The binder covers a surface of a bacterial Fis family transcriptional regulator made up of a short strand, the loops on either side of it and a small part of a helix. The binder is a nanobody, which meets this surface with its three complementarity-determining regions (CDRs) and some framework residues. All structures and binding outcomes described here are computational estimates, and none has been measured.

Target sequence: MRNRLKNALSLMDCQTTESLISQFLPHCFSRSSLSALAVMVLSPRDNRLLSYSVDYAQPQVTTGLLDTDASDIRQPLVQVTFSRTPTCWENLSQGSHLEDSSLKTFIRGLPANTGIHGFPFCDHEGKPAGAICRLGTDLSHKEHEKGMTAIYYRIFCHHYGTLTRRMQIRTQNQQLHKLLQLAQEKERRLEAMMTHTMVTPALSQVSAPDLSGISDLTEALDRYESDILTYRMQADNDDLKEVATKLNMSKRALVYKLKKYGYLS

Starting nanobody: QVQLVESGGGLVQAGGSLRLSCAASRSSFSVLLMGWYRQAPGKQRELVADIVENGRTKYADSVKGRFTIARDNAKNTAYLQMNSLKPEDTAVYYCNAFVQGDYSRQLWGQGTQVTVSS

Modelled complex:
């Protein structure tokens, strides 16, 4: 039916991976005989699989119920995500390592012979990004290959990759903007230093020409010291031994001062 | 088309030893996890030991220190050395493997009877 195809294609209108998952799960679950349907999303920074799920007890998309440590390679959800191929566990109560897992807790509300049929998906670079996980009884790997279910899953996986590319581009643009701001600040500081050097010509060799503007001697001396240390560190490529030698100070004293002025953390 | 070929097992007196082996029959698949489960009459199947492709192992508490699992990745074969056997170790031992191929799945062997007499 063309209305079912139009509904499947509407997934491509989603602008975020979260909205894509939120549309996908209730739609596909309500047309299924599954006990639950989940999408696992790999978060490589946290080394975790983050879950979005629906079931009869919670027909709205719920997060966190199946969250798991991505390094737990004995866990079926982790195996599905990294398998790169469809994966089936016919009965999780037999032959599965579920000890102290979110999956064990989750399936307690499901039939005892519940299995998983998982479909991993990739990001725009072909790297593991997550998995669609079907939970139920009497699962068949061929069921997902037929009809509108196959179309929905293929559109989901394709558009997920499109959205991850879009997100990467946005992150790169934000990083570029930050680098431009830092470069402009560095250029402004260099211009200020060059203006100070031109106002204090080499013939005079005198310190700052207007001492009457100094109202806090400690602050003024600290500022001069900070400027000298910053300049020297940059000129000698952050070589602490070289800078300490040239400034006739101990390396320990140099490090203390650099931390005091924020050049080192 | 991948099959698990099991060997070993049988009858042994308490305190004795047995060695089980399990081989995945085809080299075209990656075997990520191999191990044994056991099932005594009237009981649910339980993990005995498993071993990941990178060599990490896991043992049930009841067999720690007595059983040792190892694998030969080139042959896709796992071995379970069972020492200091007790009558409560009597069960059918099933090889289990998680294989990755065109369709990834869990495979089970047909089972091997291990009987420990007092």

Residues are numbered sequentially along each chain, without an antibody numbering scheme. In the starting design, the binder's Leu33, Asp50 and Lys58 gather around the target's Arg74. CDR3 runs along target residues Thr85 to Trp89, while the framework's Tyr37 and Trp108 rest against the target's Gly95.

Taken on its own, Val52Phe appears to disfavor predicted binding relative to the starting design. Val52, in CDR2, packs against the target's Ile73, whereas the phenylalanine variant cannot be placed reliably on the target. A large, rigid ring may be more than this spot can accommodate.

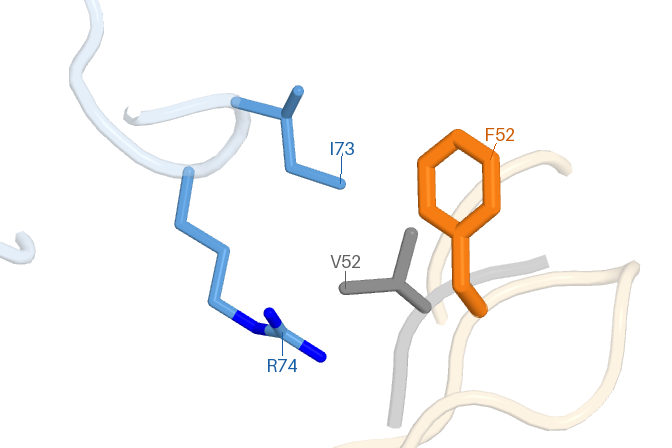
Val52Phe beside target Ile73 and Arg74, with the old side chain in gray, the new one in orange and target residues in blue. The close-ups each come from a single predicted structure, whose polar contacts are dashed; a bond that most other predictions lack is treated as absent in the text.

The variant carrying Gly101His in CDR3 is predicted to underperform the starting design. The backbone of Gly101 hydrogen-bonds to the target's Thr85, and with histidine no dependable complex emerges. The ring may restrict the shape of the loop, although the contacts do not establish this.

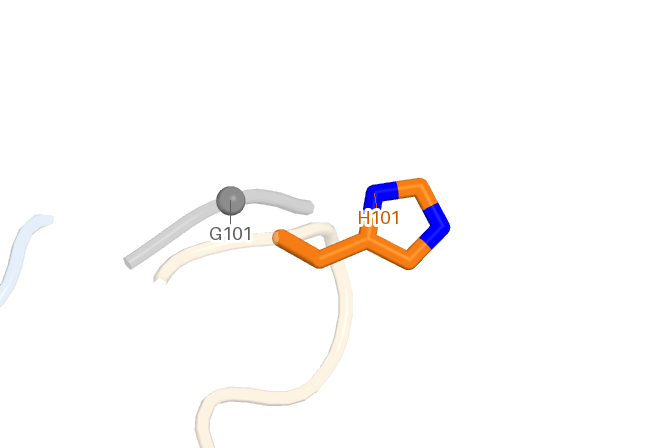
Gly101His, with no target residue near enough to be drawn.

If we introduce Ser30Ile, Val52Glu, Asn54Asp and Gly101Asp, predicted binding holds roughly steady, and the starting design is retained. Glu52 still packs against the target's Ile73 and adds a salt bridge to Arg74, but Asp101 only grazes Thr85, giving up the backbone hydrogen bond. Binder positions 30 and 54 make no lasting contact before or after. The gain and loss may cancel, and glycine is evidently not the only residue tolerated at 101.

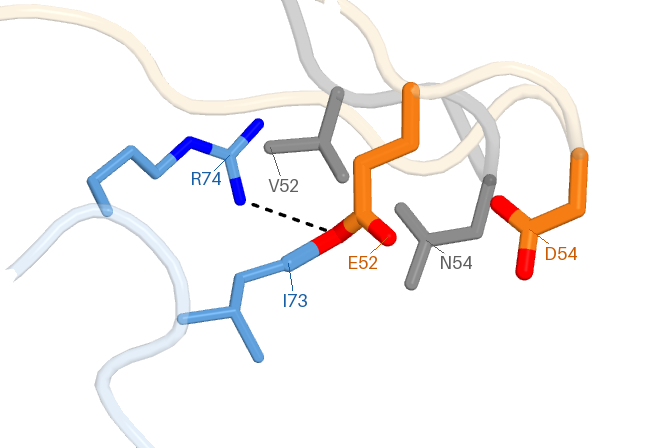
Val52Glu and Asn54Asp, shown with target Ile73 and Arg74.

Taken as a set, Phe98Leu, Gly101Ser, Asp102Asn and Tyr103Trp appear to disfavor binding in the model. In the starting CDR3, Phe98 lies against the target's Gln79, Thr87 and Trp89, while Tyr103 packs on Pro86, Cys88, His117 and His141 and hydrogen-bonds to His117. The variant's position on the target is uncertain. Resizing both aromatic residues could spoil the fit, but the other substitutions may also contribute.

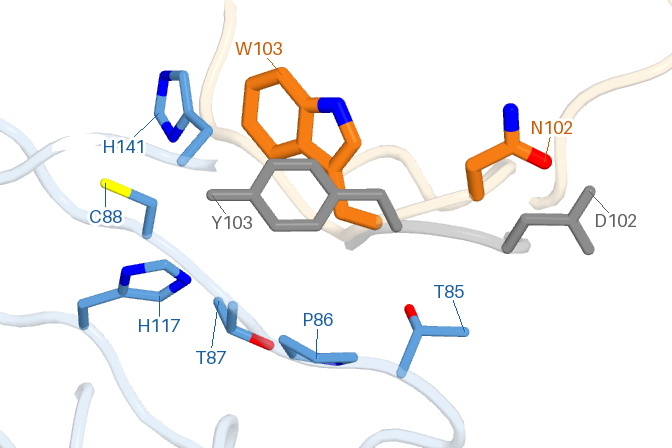
Tyr103Trp and Asp102Asn, shown with target Thr85 to Cys88, His117 and His141.

The combination of Leu33Gln, Phe98Ile, Gln100Glu and Ser104Arg is also expected to fall short of the starting design. Each replaces a contacting residue. Leu33 packs against the target's Arg74, and Gln100 hydrogen-bonds to the backbone of Ser83, probably through an amide donor that glutamate lacks. Ser104 hydrogen-bonds to Thr85, packs on Thr87 and pairs its backbone with Pro86 and Cys88, a close approach that arginine could obstruct. No reliable complex is obtained, and the cause cannot be narrowed down.

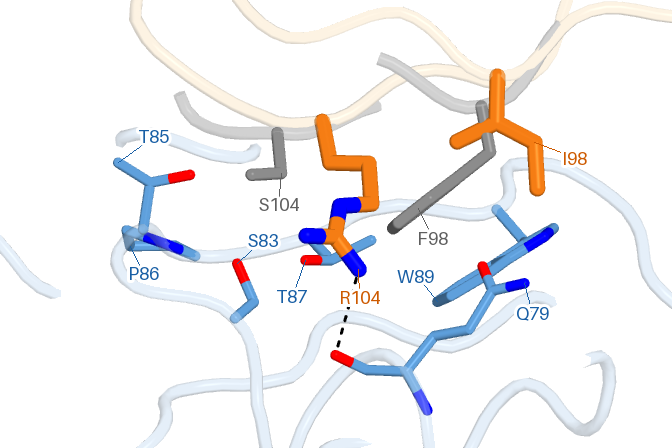
Ser104Arg and Phe98Ile, shown with target Gln79, Ser83, Thr85 to Thr87 and Trp89.

With Val52Asp, Phe98Thr, Asp102Leu and Ser104Tyr introduced, we see looser predicted binding. The binder again has no well-defined placement. Asp102 only brushes the target's Thr85 and Pro86, so more plausible causes are the loss of the Phe98 ring and a bulky tyrosine where serine sits tight against the strand. Neither is tested separately.

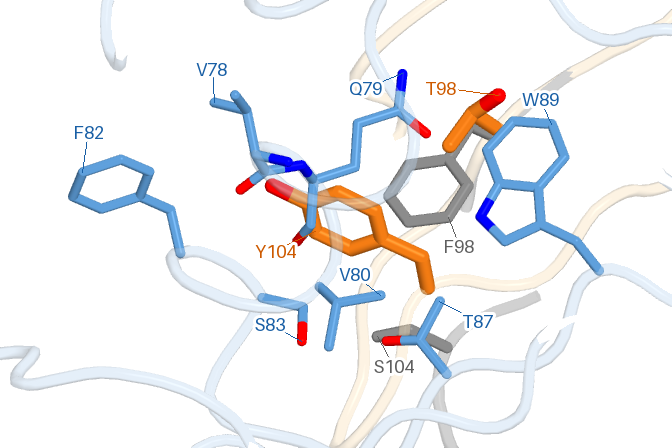
Ser104Tyr and Phe98Thr laid onto the earlier design's pose, with nearby target residues including Gln79, Ser83, Thr87 and Trp89.

Taken together, Tyr103Ala and Gln106Ser appear to weaken predicted binding, so the starting design stays. Gln106 packs on the target's Trp89 and hydrogen-bonds to the backbone of Gly95, while Tyr103 reaches His117 and His141. The variant cannot be positioned with confidence, perhaps because shortening both side chains removes too much of the surface that CDR3 offers.

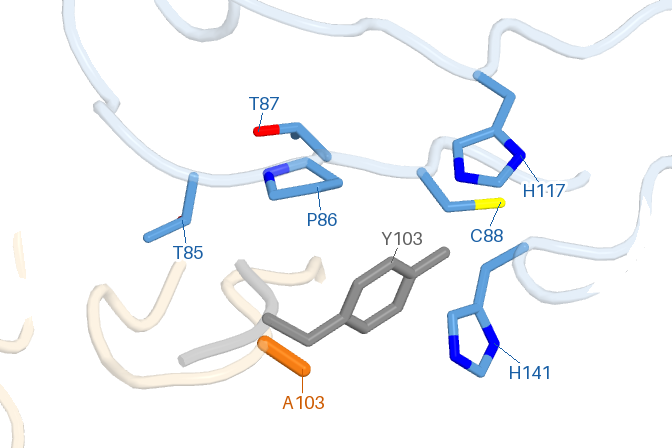
Tyr103Ala laid onto the earlier design's pose, with target Thr85 to Cys88, His117 and His141.

The single substitution Arg56Ile in CDR2 is predicted to outperform the starting design, and this variant becomes the best design so far. Both residues hydrogen-bond to the target's Arg74 through their backbone, so the contacts at this position do not explain the gain. One reasonable inference is that removing a positive charge near the target's arginine relieves repulsion.

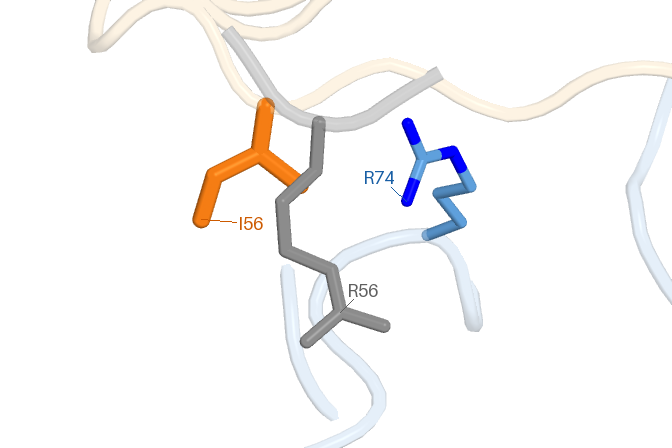
Arg56Ile beside target Arg74.

If we add Val52Pro, Tyr103Ile, Arg105Tyr and Gln106Asn, we see tighter predicted binding, and all four are carried forward. Pro52 keeps the packing against the target's Ile73. Ile103 retains only His141, giving up tyrosine's hydrogen bonds and its packing on Pro86, Cys88 and Glu143. Tyr105 trades arginine's salt bridge with Glu90 for packing on Cys88. Asn106 still touches Trp89 but exchanges the hydrogen bond to Gly95 for backbone pairing with Cys88, and elsewhere the binder's Phe98 leaves Trp89. Closer pairing with the target strand may outweigh these losses, though no single substitution can be credited.

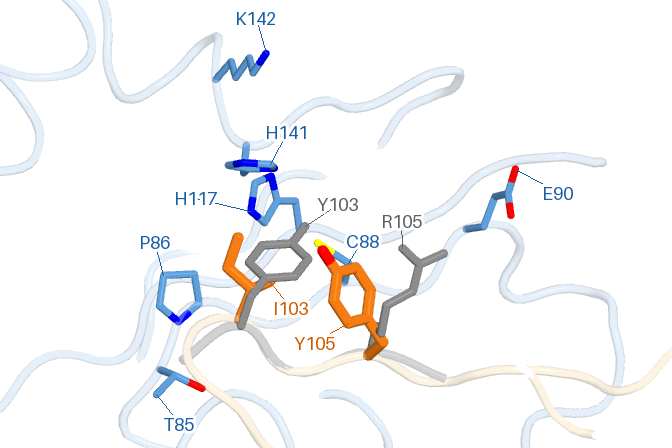
Tyr103Ile and Arg105Tyr, with nearby target residues including Pro86, Cys88, Glu90, His117 and His141.

As a group, Ser30Thr, Glu53Ile, Ile103Tyr and Asn106Gln appear to disfavor predicted binding strongly against the best design so far. Binder positions 30 and 53 have no steady contact in either form. Tyr103 packs on the target's Pro86 instead of His141, and Gln106 keeps Trp89 but loses the backbone pairing with Cys88. Although Phe98 regains Trp89, Leu33 loses Arg74, Gly101 loses Thr85 and Tyr105 loses Cys88. The original residues at 103 and 106 thus fail to restore the original interface, suggesting that their value depends on their neighbors.

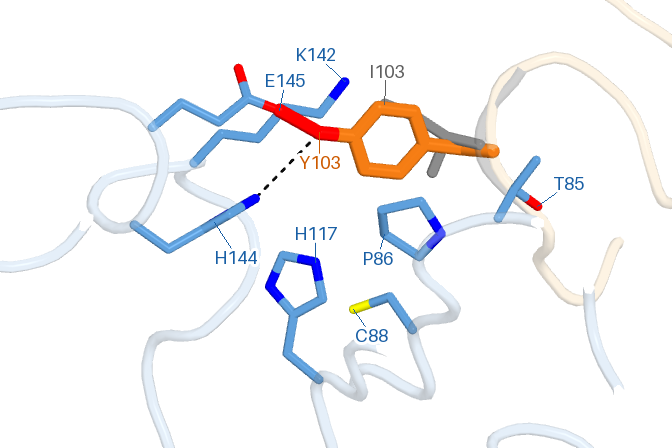
Ile103Tyr, with nearby target residues including Thr85, Pro86, Cys88 and His117.

The variant with Ile56Met, Asp102Glu, Ser104Ile and Tyr105Asn is predicted to fall far below the best design so far. It yields no trustworthy complex. Isoleucine lacks the hydroxyl that Ser104 offers the target's Thr85, and its branching may hinder backbone pairing, while asparagine removes the ring that covers Cys88. These are likelier causes than the changes at 56 and 102, but the effects are not separated.

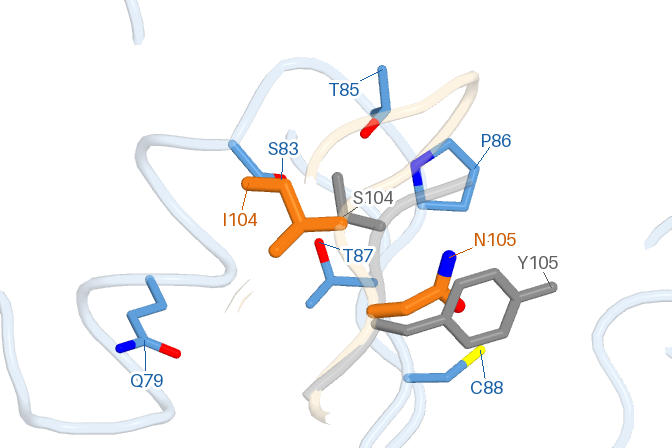
Ser104Ile and Tyr105Asn laid onto the earlier design's pose, with target Gln79, Ser83 and Thr85 to Cys88.

If we introduce Phe98Ile and Gly101Val, the expected result is much looser binding. The best design so far has Phe98 against the target's Gln79 and Thr87 and Gly101 bonded to Thr85, whereas the variant finds no convincing placement. Isoleucine may not match the ring's broad contact, and a branched valine may strain the loop; either or both could be responsible.

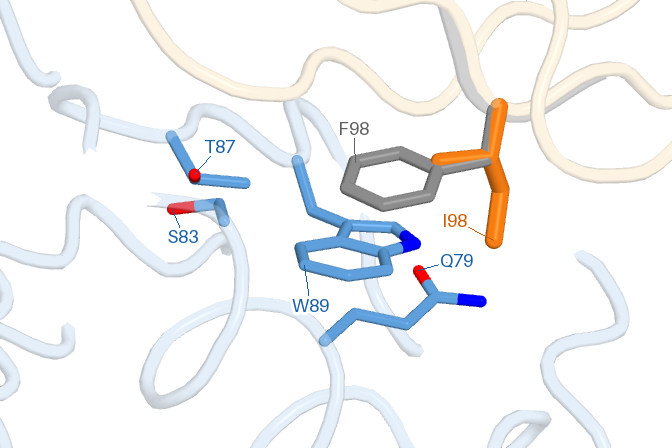
Phe98Ile laid onto the earlier design's pose, with target Gln79, Ser83, Thr87 and Trp89.

On its own, Asp50Asn in CDR2 appears to disfavor predicted binding sharply. Asp50 packs against the target's Arg74 and forms a salt bridge with it, and with asparagine the model no longer settles on a complex. Because the side chains are nearly the same size, the lost negative charge is the most likely explanation.

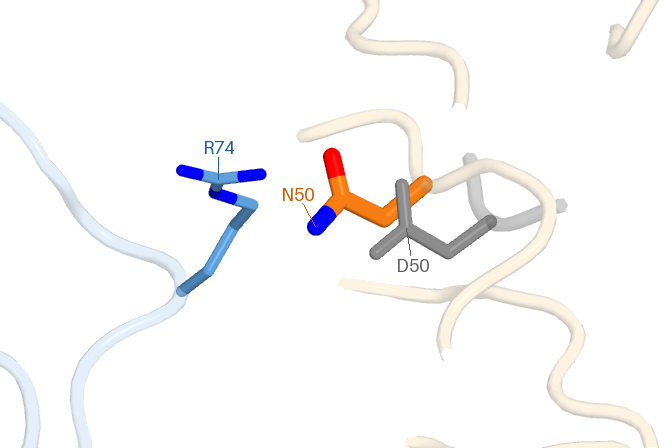
Asp50Asn beside target Arg74.

The pair Ser28Asp and Leu32Lys in CDR1 is predicted to outperform the best design so far, and both are kept. Neither position holds a steady contact with the target before or after, so the contacts leave the gain unexplained. An indirect effect on the shape of CDR1 is possible.

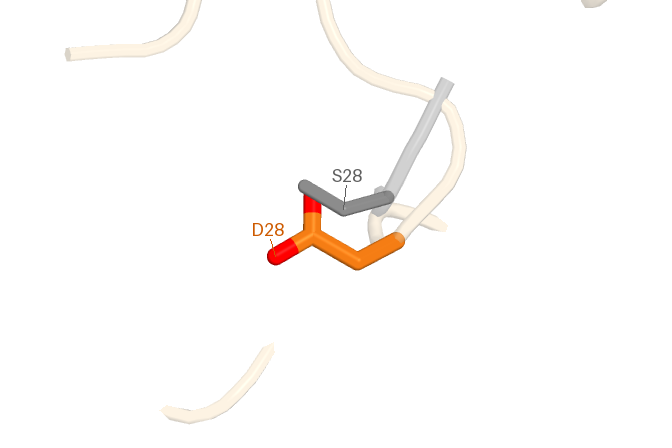
Ser28Asp, with no target residue near enough to be drawn.

This last variant is the best overall, carrying Ser28Asp, Leu32Lys, Val52Pro, Arg56Ile, Tyr103Ile, Arg105Tyr and Gln106Asn. It is predicted to bind far better than the starting design, although confidence in its interface is only moderate.

Final nanobody: QVQLVESGGGLVQAGGSLRLSCAASRSDFSVKLMGWYRQAPGKQRELVADIPENGITKYADSVKGRFTIARDNAKNTAYLQMNSLKPEDTAVYYCNAFVQGDISYNLWGQGTQVTVSS

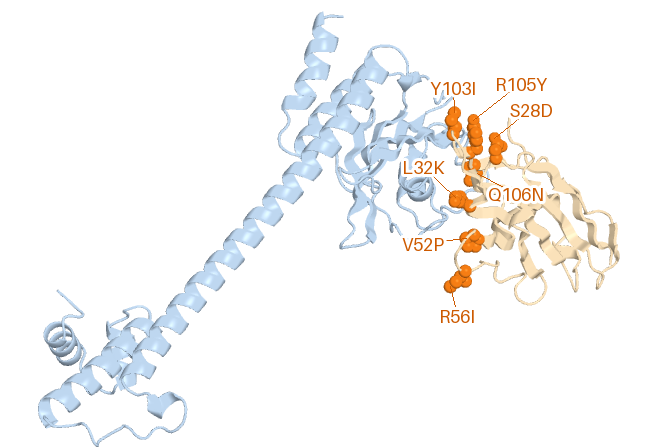
The whole final complex, with the target in pale blue, the binder in pale orange and side chains that differ from the start as orange spheres.

The predictions favor a binder that holds both the target's Arg74 and its Thr85 to Trp89 segment. Around Arg74, they favor a negative charge at binder position 50, supported by Leu33 and Lys58, with isoleucine rather than arginine at 56 and a compact residue such as proline at 52 against Ile73. Along the strand, they favor a small hydroxyl-bearing serine at 104 and backbone pairing through 104 and Asn106. The preferred design also has aromatic rings at 98 and 105, isoleucine at 103 against His141, hydrogen bonds from Gln100 and Gly101, and Tyr37 and Trp108 over Gly95. The clearest things to avoid, each tested alone, are neutralizing Asp50 and placing phenylalanine at 52 or histidine at 101. Replacing Phe98 or enlarging Ser104 also accompanies poorer predicted binding every time, though always alongside other substitutions.